Designing an antibody Fv against the chromophore lyase CpcT

A surface that mixes opposite charges with hydrophobic side chains poses a chemical problem: a binder must cover the nonpolar groups without burying charges that have no partner. The site on the chromophore lyase CpcT/CpeT of Paulinella chromatophora was of this kind, with lysine, arginine and glutamate lying among aliphatic residues on its strands. All structures and binding effects described here were computed, and none was measured.

Target sequence: MSASLSQLVHQLSARFNNQQQAFDNPPLYAHIVVNCRPLVHLLPGSLLIEQSYAMDPLKPYRIRVLRAQTRDEKLIIFSYSLSDEQKYWGSVYEPERMLKIEEKDLQAIEGCNYIVRKKNSNFIGEVEPGCRCLVDRKGVTTYIVSKFELTNKGEMRTLDRGHNPVTHEQLWGSLGGVFEFNRTTDFSKEIPYDWIEEWKK

Starting Fv: VH: QVQLVQSGSELKKPGASVKVSCKASGYTFTSYDMNWVRQAPGQGLEWMGWINPRTGDTTYAQGFTGRFVFSLDTSVSTAYLQISSLKAEDTAVYYCAREFWTGYEDFDYWGQGTLVTVSS VL: DIQLTQSPSFLSASVGDRVTITCRASQGIDYYLAWYQQKPGKAPKLLIYDASTLQSGVPSRFSGSGSGTEFTLTISSLQPEDFATYYCQQYNNWPTFGGGTKVEIK

Modelled complex:
């Protein structure tokens, strides 16, 4: 389990880009950049994630802190929002600004953690069950169905959909396709050695 | 709308071969694994395995590792099940089923089924 | 392989009845369980996944609960179109199906 946690954090620690997909399918897929980078001064497994359109990389449409841990023999990625999110936009490009994020700035997002499994050398994850990860979009509250796959070759595939909490009707997100990302920058060398040592215990 | 349309019923003699097709539409074919499920007359459902349409990789359940072959043609978004050296016990309805997400074998869309009857 | 035992195998009920079907796994499967409805001559239809999440387009009278080894499908007020065979299926490991529960008109 500890080896899988270290591998998960290593594989998450990257910049991902779906440029090939967006280039090959311009009317169907927006060009997205996902940055996921270690917060080396925080608890082990902490990552800053910023998701943005490629043309506006300093204005992410989602910024979160993730914390990968083992709980009850399961891999779990805990999700945190940041107090005053806009203050931290673009920090993933500026390590000195990332260092200003403190534990007190994190607020757990109930129902939005990812349950992660390792299958066939890939990590697959989904938001925990219970339909409790709520997001407002254009004045409508939805619960999120969110899934990802990380391959040992640096690929990441993601699916995000919003559903009516009462009828379970899908209200937004992909009906048939997924976003397909390639690893474009490796941040795994930034992972502190003492995190790795802590996971061995 | 997501649709899986299978080829029609087949009547075969023991020792013959059959190839069942499953044509997908309404979604990106390469984004979801294709599964095959067997249902013998009056019996329950039995998972046979899956094929990854991005890579061509296959996994066969115990008992399906010999005469059963999955294949696909991504240019026409079609998956195939071929059964060789047919036996009477292969008489069943064969379903294709889409896996919602790679590694989550809950099947959100199914083909209508193809009855394969093997009798002398 | 993880074996699923459904009970009852047969259930006779009237329109409007509350129906409960159980599925027991031979080992822990966390929440990786789906429920399907199958009518004669038709393909199975996914009702519930991840033990309790209702599939889009499925009526709210259907609900699922449970985790680990014990799971329940409930139909709160049985309708004429609900007479069918119901299957549970786990996907914690290689997929396996329960033996089915046939719901018939009383």

Numbering is sequential along each chain. Binder residues are marked VH or VL, and all others belong to the target. In the starting model, VH Phe100 and VH Trp101 of CDR-H3 lay against the strands around Lys147, while VL Asp30 formed a salt bridge with Lys74.

1. VH Thr102Ser + VL Thr53Tyr was predicted to be highly detrimental to binding, relative to the starting design. VH Thr102 had grazed Ile124, Glu149 and Arg157, and VL Thr53, in CDR-L2, had rested on Cys131. The variant could not be placed reliably on the target. Tyrosine may have been too bulky beside Cys131, although this variant alone could not separate the two mutations.

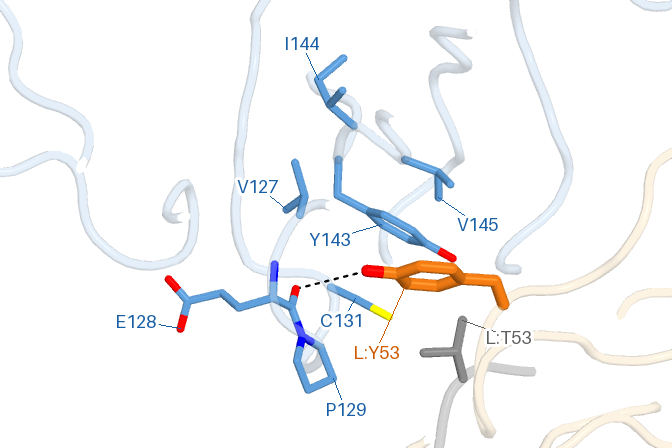
VL Thr53Tyr near Pro129, Cys131 and Tyr143, with the old side chain gray, the new one orange and target residues blue. Throughout, dashed lines are the polar contacts of just the one model drawn; some don't hold up in repeat predictions, and the text doesn't count them.

2. The binder bearing VH Thr102Ser + VH Asp106Tyr + VL Asp50Tyr was predicted to engage the target less tightly than the starting design. VH Ser102 hydrogen-bonded to Glu149, and VH Tyr106 brushed Lys147, where aspartate had made no lasting contact. In CDR-L2, VL Tyr50 replaced a negative charge near Glu126 with packing on Glu126 and Pro129. However, the binder shifted, VL Tyr31 lost its hydrogen bond to Glu126, and VH Tyr104 left Ile124. Such losses may have outweighed the gains.

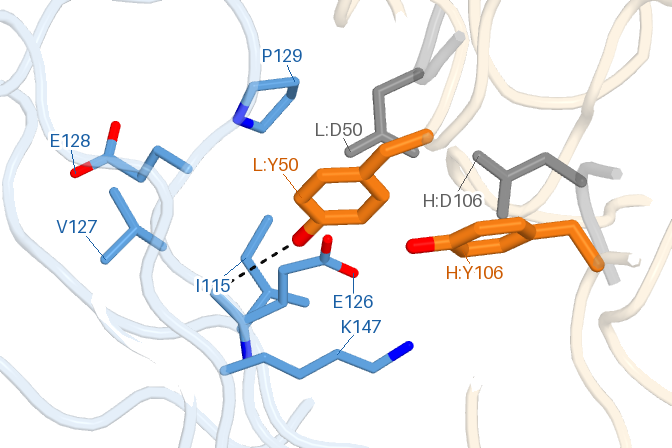
VL Asp50Tyr and VH Asp106Tyr, shown with Glu126, Pro129 and Lys147.

3. Per the model, VH Thr102Ser + VH Asp106Ala + VL Asp50Tyr probably impaired recognition compared with the starting design. VH Ala106 made no steady contact, VH Ser102 again reached Glu149, and VL Tyr50 added hydrogen bonds to the backbone of Glu126 and Val127. The same VL Tyr31 and VH Tyr104 contacts disappeared, so new bonds again came at the expense of old ones.

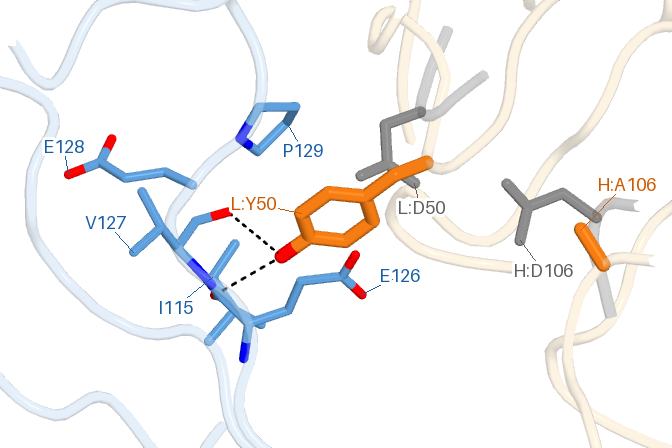
VL Asp50Tyr and VH Asp106Ala, shown with Glu126, Val127 and Pro129.

4. VH Glu99Gly gave a far stronger predicted hit than the starting design and was carried forward. Neither residue at this CDR-H3 position held a contact with the target. Nearby, VH Trp101 gained a hydrogen bond to the Phe148 backbone, and VH Tyr32 moved from Gly176 to Val178. The benefit therefore seemed indirect: glycine, uncharged and permissive in its backbone angles, may have let the loop settle better.

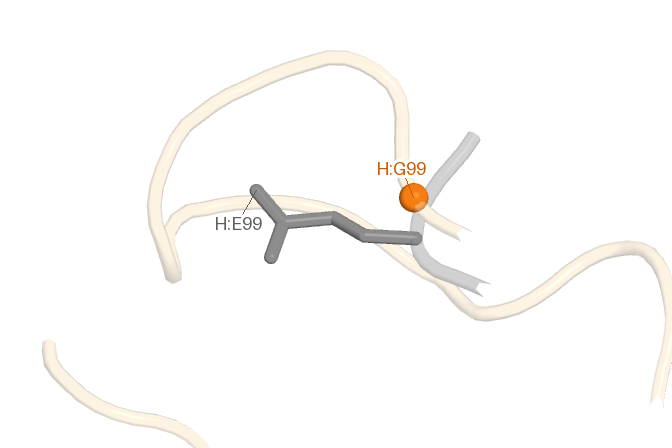
VH Glu99Gly, with no target residue close enough to be drawn.

5. VH Gly99Glu + VH Thr102Ser + VL Asp50Tyr made predicted binding weaker than in the best design so far. Neither VH position engaged the target, but VH Trp101 lost its bond to Phe148. VL Tyr50 lay along Glu126, Glu128 and Pro129, while VL Tyr31 lost its Ile115 packing and Glu126 hydrogen bond. The two tyrosines appeared to compete for one patch.

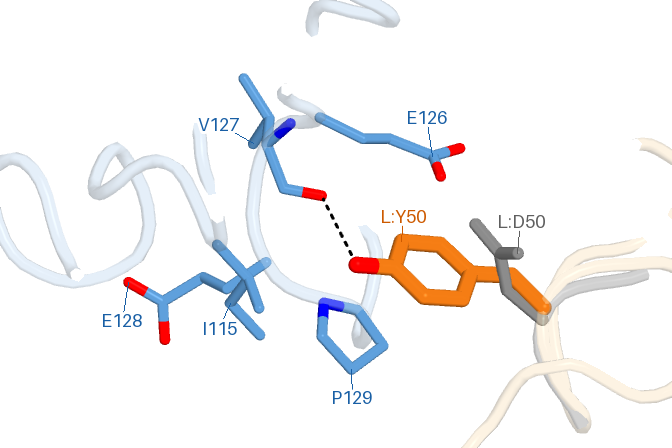
VL Asp50Tyr beside Ile115 and the stretch from Glu126 to Pro129.

6. VH Gly99Glu + VH Thr102Ser was detrimental to modelled binding, relative to the best design so far. Both positions remained out of contact, yet VH Trp101 lost its Phe148 bond and its packing on Gly125 and Glu126, consistent with an indirect role for VH Gly99. This binder differed from variant 1 only in keeping VL Thr53, which implicated VL Tyr53 in that earlier loss of a defined pose.

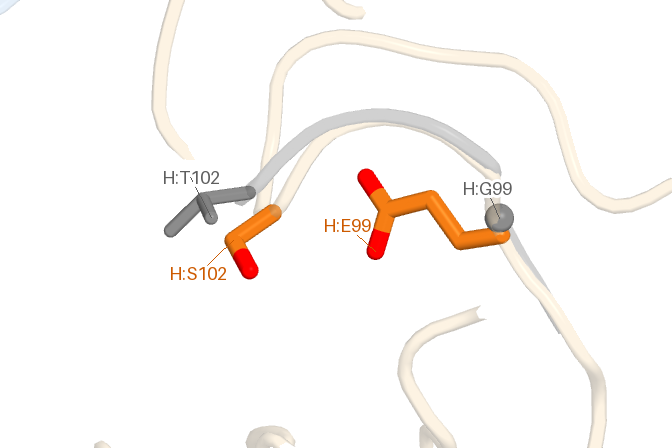
VH Gly99Glu and VH Thr102Ser, with no target residue near enough to appear.

7. The binder bearing VH Gly99Glu + VH Thr102Ser + VH Gly103Asp was expected to bind far less tightly than the best design so far. None of the replaced residues had made steady contact, and no dependable complex emerged. Only VH Gly103Asp distinguished it from variant 6, suggesting that the loop needed glycine's flexibility there or could not accommodate another carboxylate.

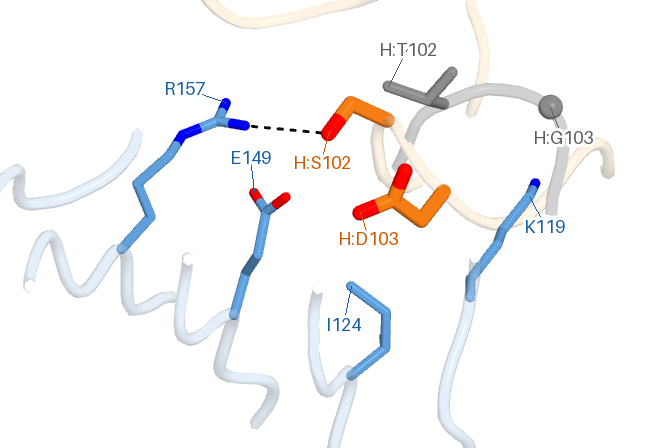
VH Thr102Ser and VH Gly103Asp, shown with Lys119, Ile124, Glu149 and Arg157.

8. Per the model, VH Trp101Tyr enhanced recognition, and it joined VH Gly99 in the best design so far. Tryptophan had covered Ile124, Gly125, Glu126, Lys147 and Glu149 and bonded to the Phe148 backbone. Tyrosine kept the packing on Ile124 and Lys147 and hydrogen-bonded to the Gly125 backbone. The smaller ring touched fewer residues but perhaps fitted them better.

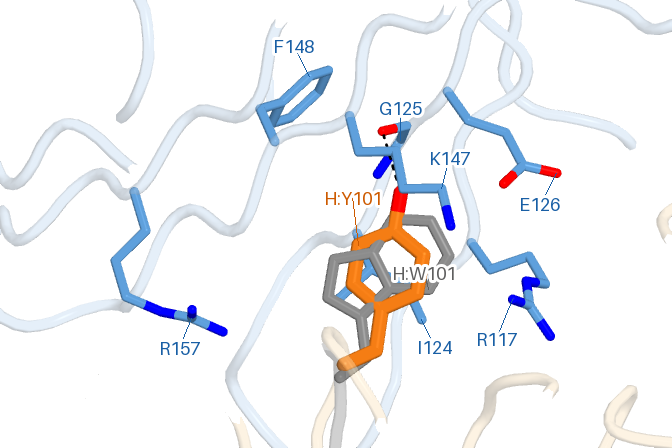
VH Trp101Tyr among Ile124, Gly125, Lys147 and Phe148.

9. VH Glu105Tyr + VH Tyr109Ser gave a far weaker predicted hit than the best design so far. VH Glu105, although near the like charge of Glu126, had formed a salt bridge with Lys147, whereas VH Tyr109 had no stable target contact. The new pose was too uncertain to interpret. Losing the bridge was a plausible cause, but so was losing aromatic support at the base of CDR-H3.

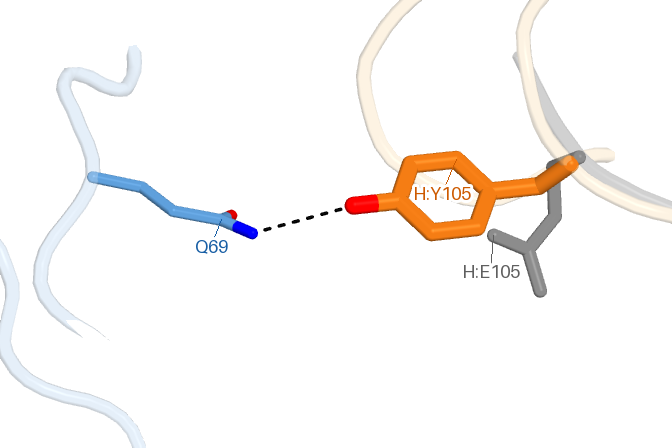
VH Glu105Tyr near Gln69, with the old binder laid onto the new pose.

10. VH Thr102Gly made computed binding slightly stronger than in the best design so far and was retained. Threonine had only skimmed Glu149, and glycine made no steady contact. VH Tyr101 now packed against Glu149, and VL Ser56 gained a hydrogen bond to the Gln170 backbone. Removing the branched side chain may have made room for the neighbouring ring.

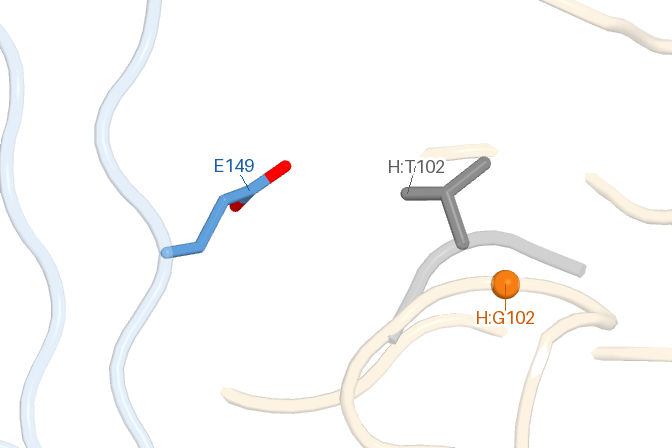
VH Thr102Gly beside Glu149.

11. VH Gly99Glu + VH Phe100Trp + VH Gly102Ser was predicted to be highly detrimental compared with the best design so far. VH Trp100 kept phenylalanine's packing on Lys147, Phe148, Arg157 and Leu159, but lacked its Val178 contact and the hydrogen bond from its backbone to Arg157. Because two favourable glycines were also removed, tryptophan could not be blamed alone.

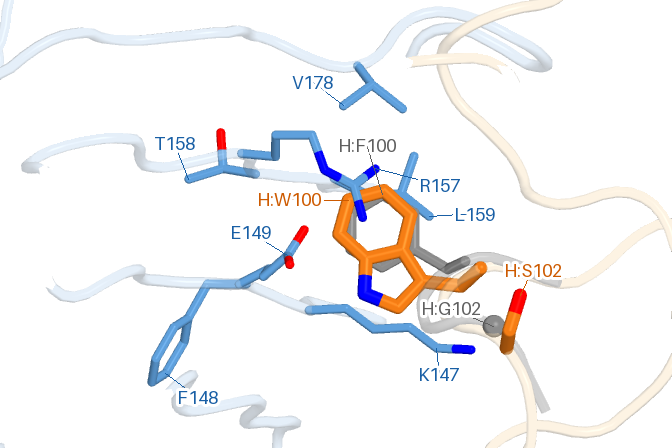
VH Phe100Trp and VH Gly102Ser, shown with Lys147, Arg157, Leu159 and Val178.

12. The binder bearing VH Asp106Glu + VL Asp50Tyr + VL Trp94His was modelled to bind about as tightly as the best design so far and was not kept. The longer VH Glu106 turned a glancing contact with Lys147 into a salt bridge, but also approached Glu126. VL Tyr50 again packed around Pro129 as VL Tyr31 lost contacts, and VL position 94, in CDR-L3, stayed unengaged. Gains and losses may have cancelled.

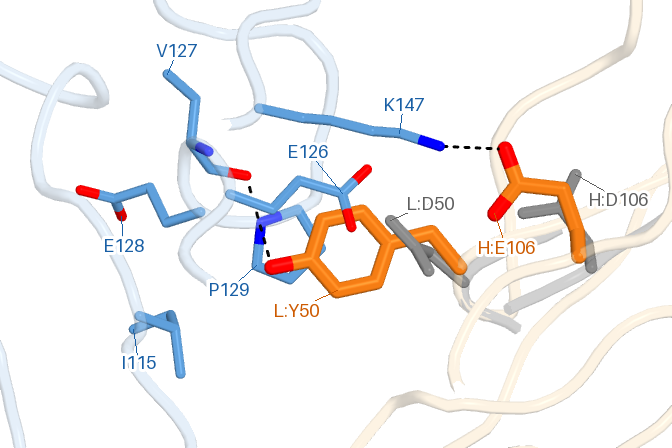
VL Asp50Tyr and VH Asp106Glu, shown with Glu126, Pro129 and Lys147.

13. Per the model, VH Tyr101Phe left recognition essentially intact, and the best design so far stood. Phenylalanine still packed on Ile124, Lys147 and Phe148, but lost the Glu149 contact and the hydrogen bonds to the Gly125 and Phe148 backbones. The hydroxyl apparently added little overall, perhaps because its bonds only repaid the cost of leaving water.

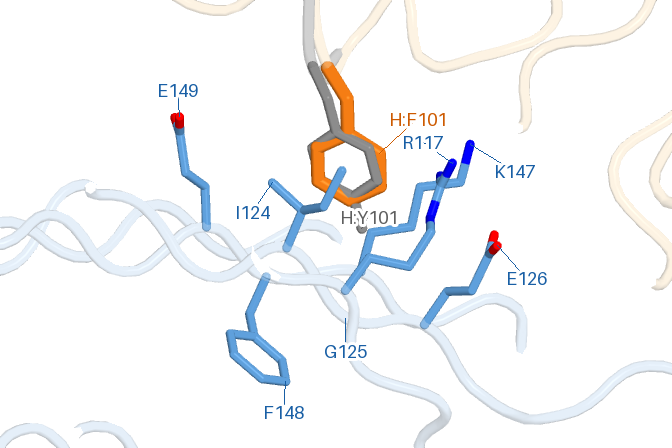
VH Tyr101Phe among Ile124, Gly125, Lys147 and Phe148.

14. VH Tyr101Thr gave a predicted hit comparable to the best design so far and was not adopted. Threonine kept only the Ile124 contact. Elsewhere, VH Tyr32 gained a hydrogen bond to Arg161 and packing on Gly176, while VH Arg98 neared the like charge of Arg161. These contacts did not fully explain why losing the ring cost so little.

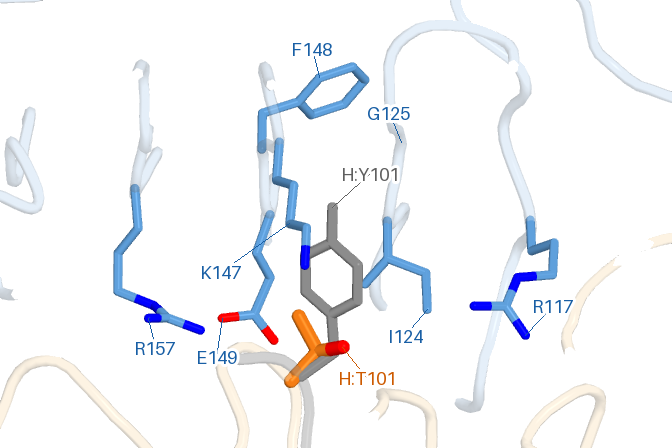
VH Tyr101Thr among Ile124, Lys147 and Glu149.

The best design overall was variant 10, carrying VH Glu99Gly + VH Trp101Tyr + VH Thr102Gly. It was predicted to bind far better than the starting design, through a confidently modelled interface.

Final Fv: VH: QVQLVQSGSELKKPGASVKVSCKASGYTFTSYDMNWVRQAPGQGLEWMGWINPRTGDTTYAQGFTGRFVFSLDTSVSTAYLQISSLKAEDTAVYYCARGFYGGYEDFDYWGQGTLVTVSS VL: DIQLTQSPSFLSASVGDRVTITCRASQGIDYYLAWYQQKPGKAPKLLIYDASTLQSGVPSRFSGSGSGTEFTLTISSLQPEDFATYYCQQYNNWPTFGGGTKVEIK

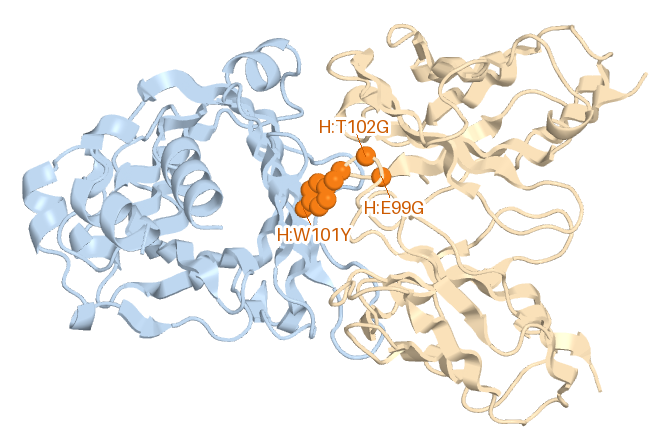
The final complex, with the target pale blue, the binder pale orange and side chains that differ from the start as orange spheres.

The predictions favoured a CDR-H3 with glycine around its packing residues, strongly at VH 99 and slightly at VH 102. VH Phe100 supplied a ring against Lys147, Arg157, Leu159 and Val178. At VH 101, tyrosine outperformed tryptophan, while phenylalanine and threonine roughly matched tyrosine, suggesting that a side chain smaller than tryptophan that still reached Ile124 sufficed. Around this core, the acidic VH Glu105 and VL Asp30 paired with Lys147 and Lys74, and VL Tyr31 bonded to Glu126.

The predictions disfavoured acidic residues at VH 99 and VH 103, tyrosine at VL 53, and replacing VH Glu105 and VH Tyr109 together. No variant containing VL Asp50Tyr improved predicted binding, although each removed a like-charge pair, so the models favoured leaving the contacts of VL Tyr31 undisturbed.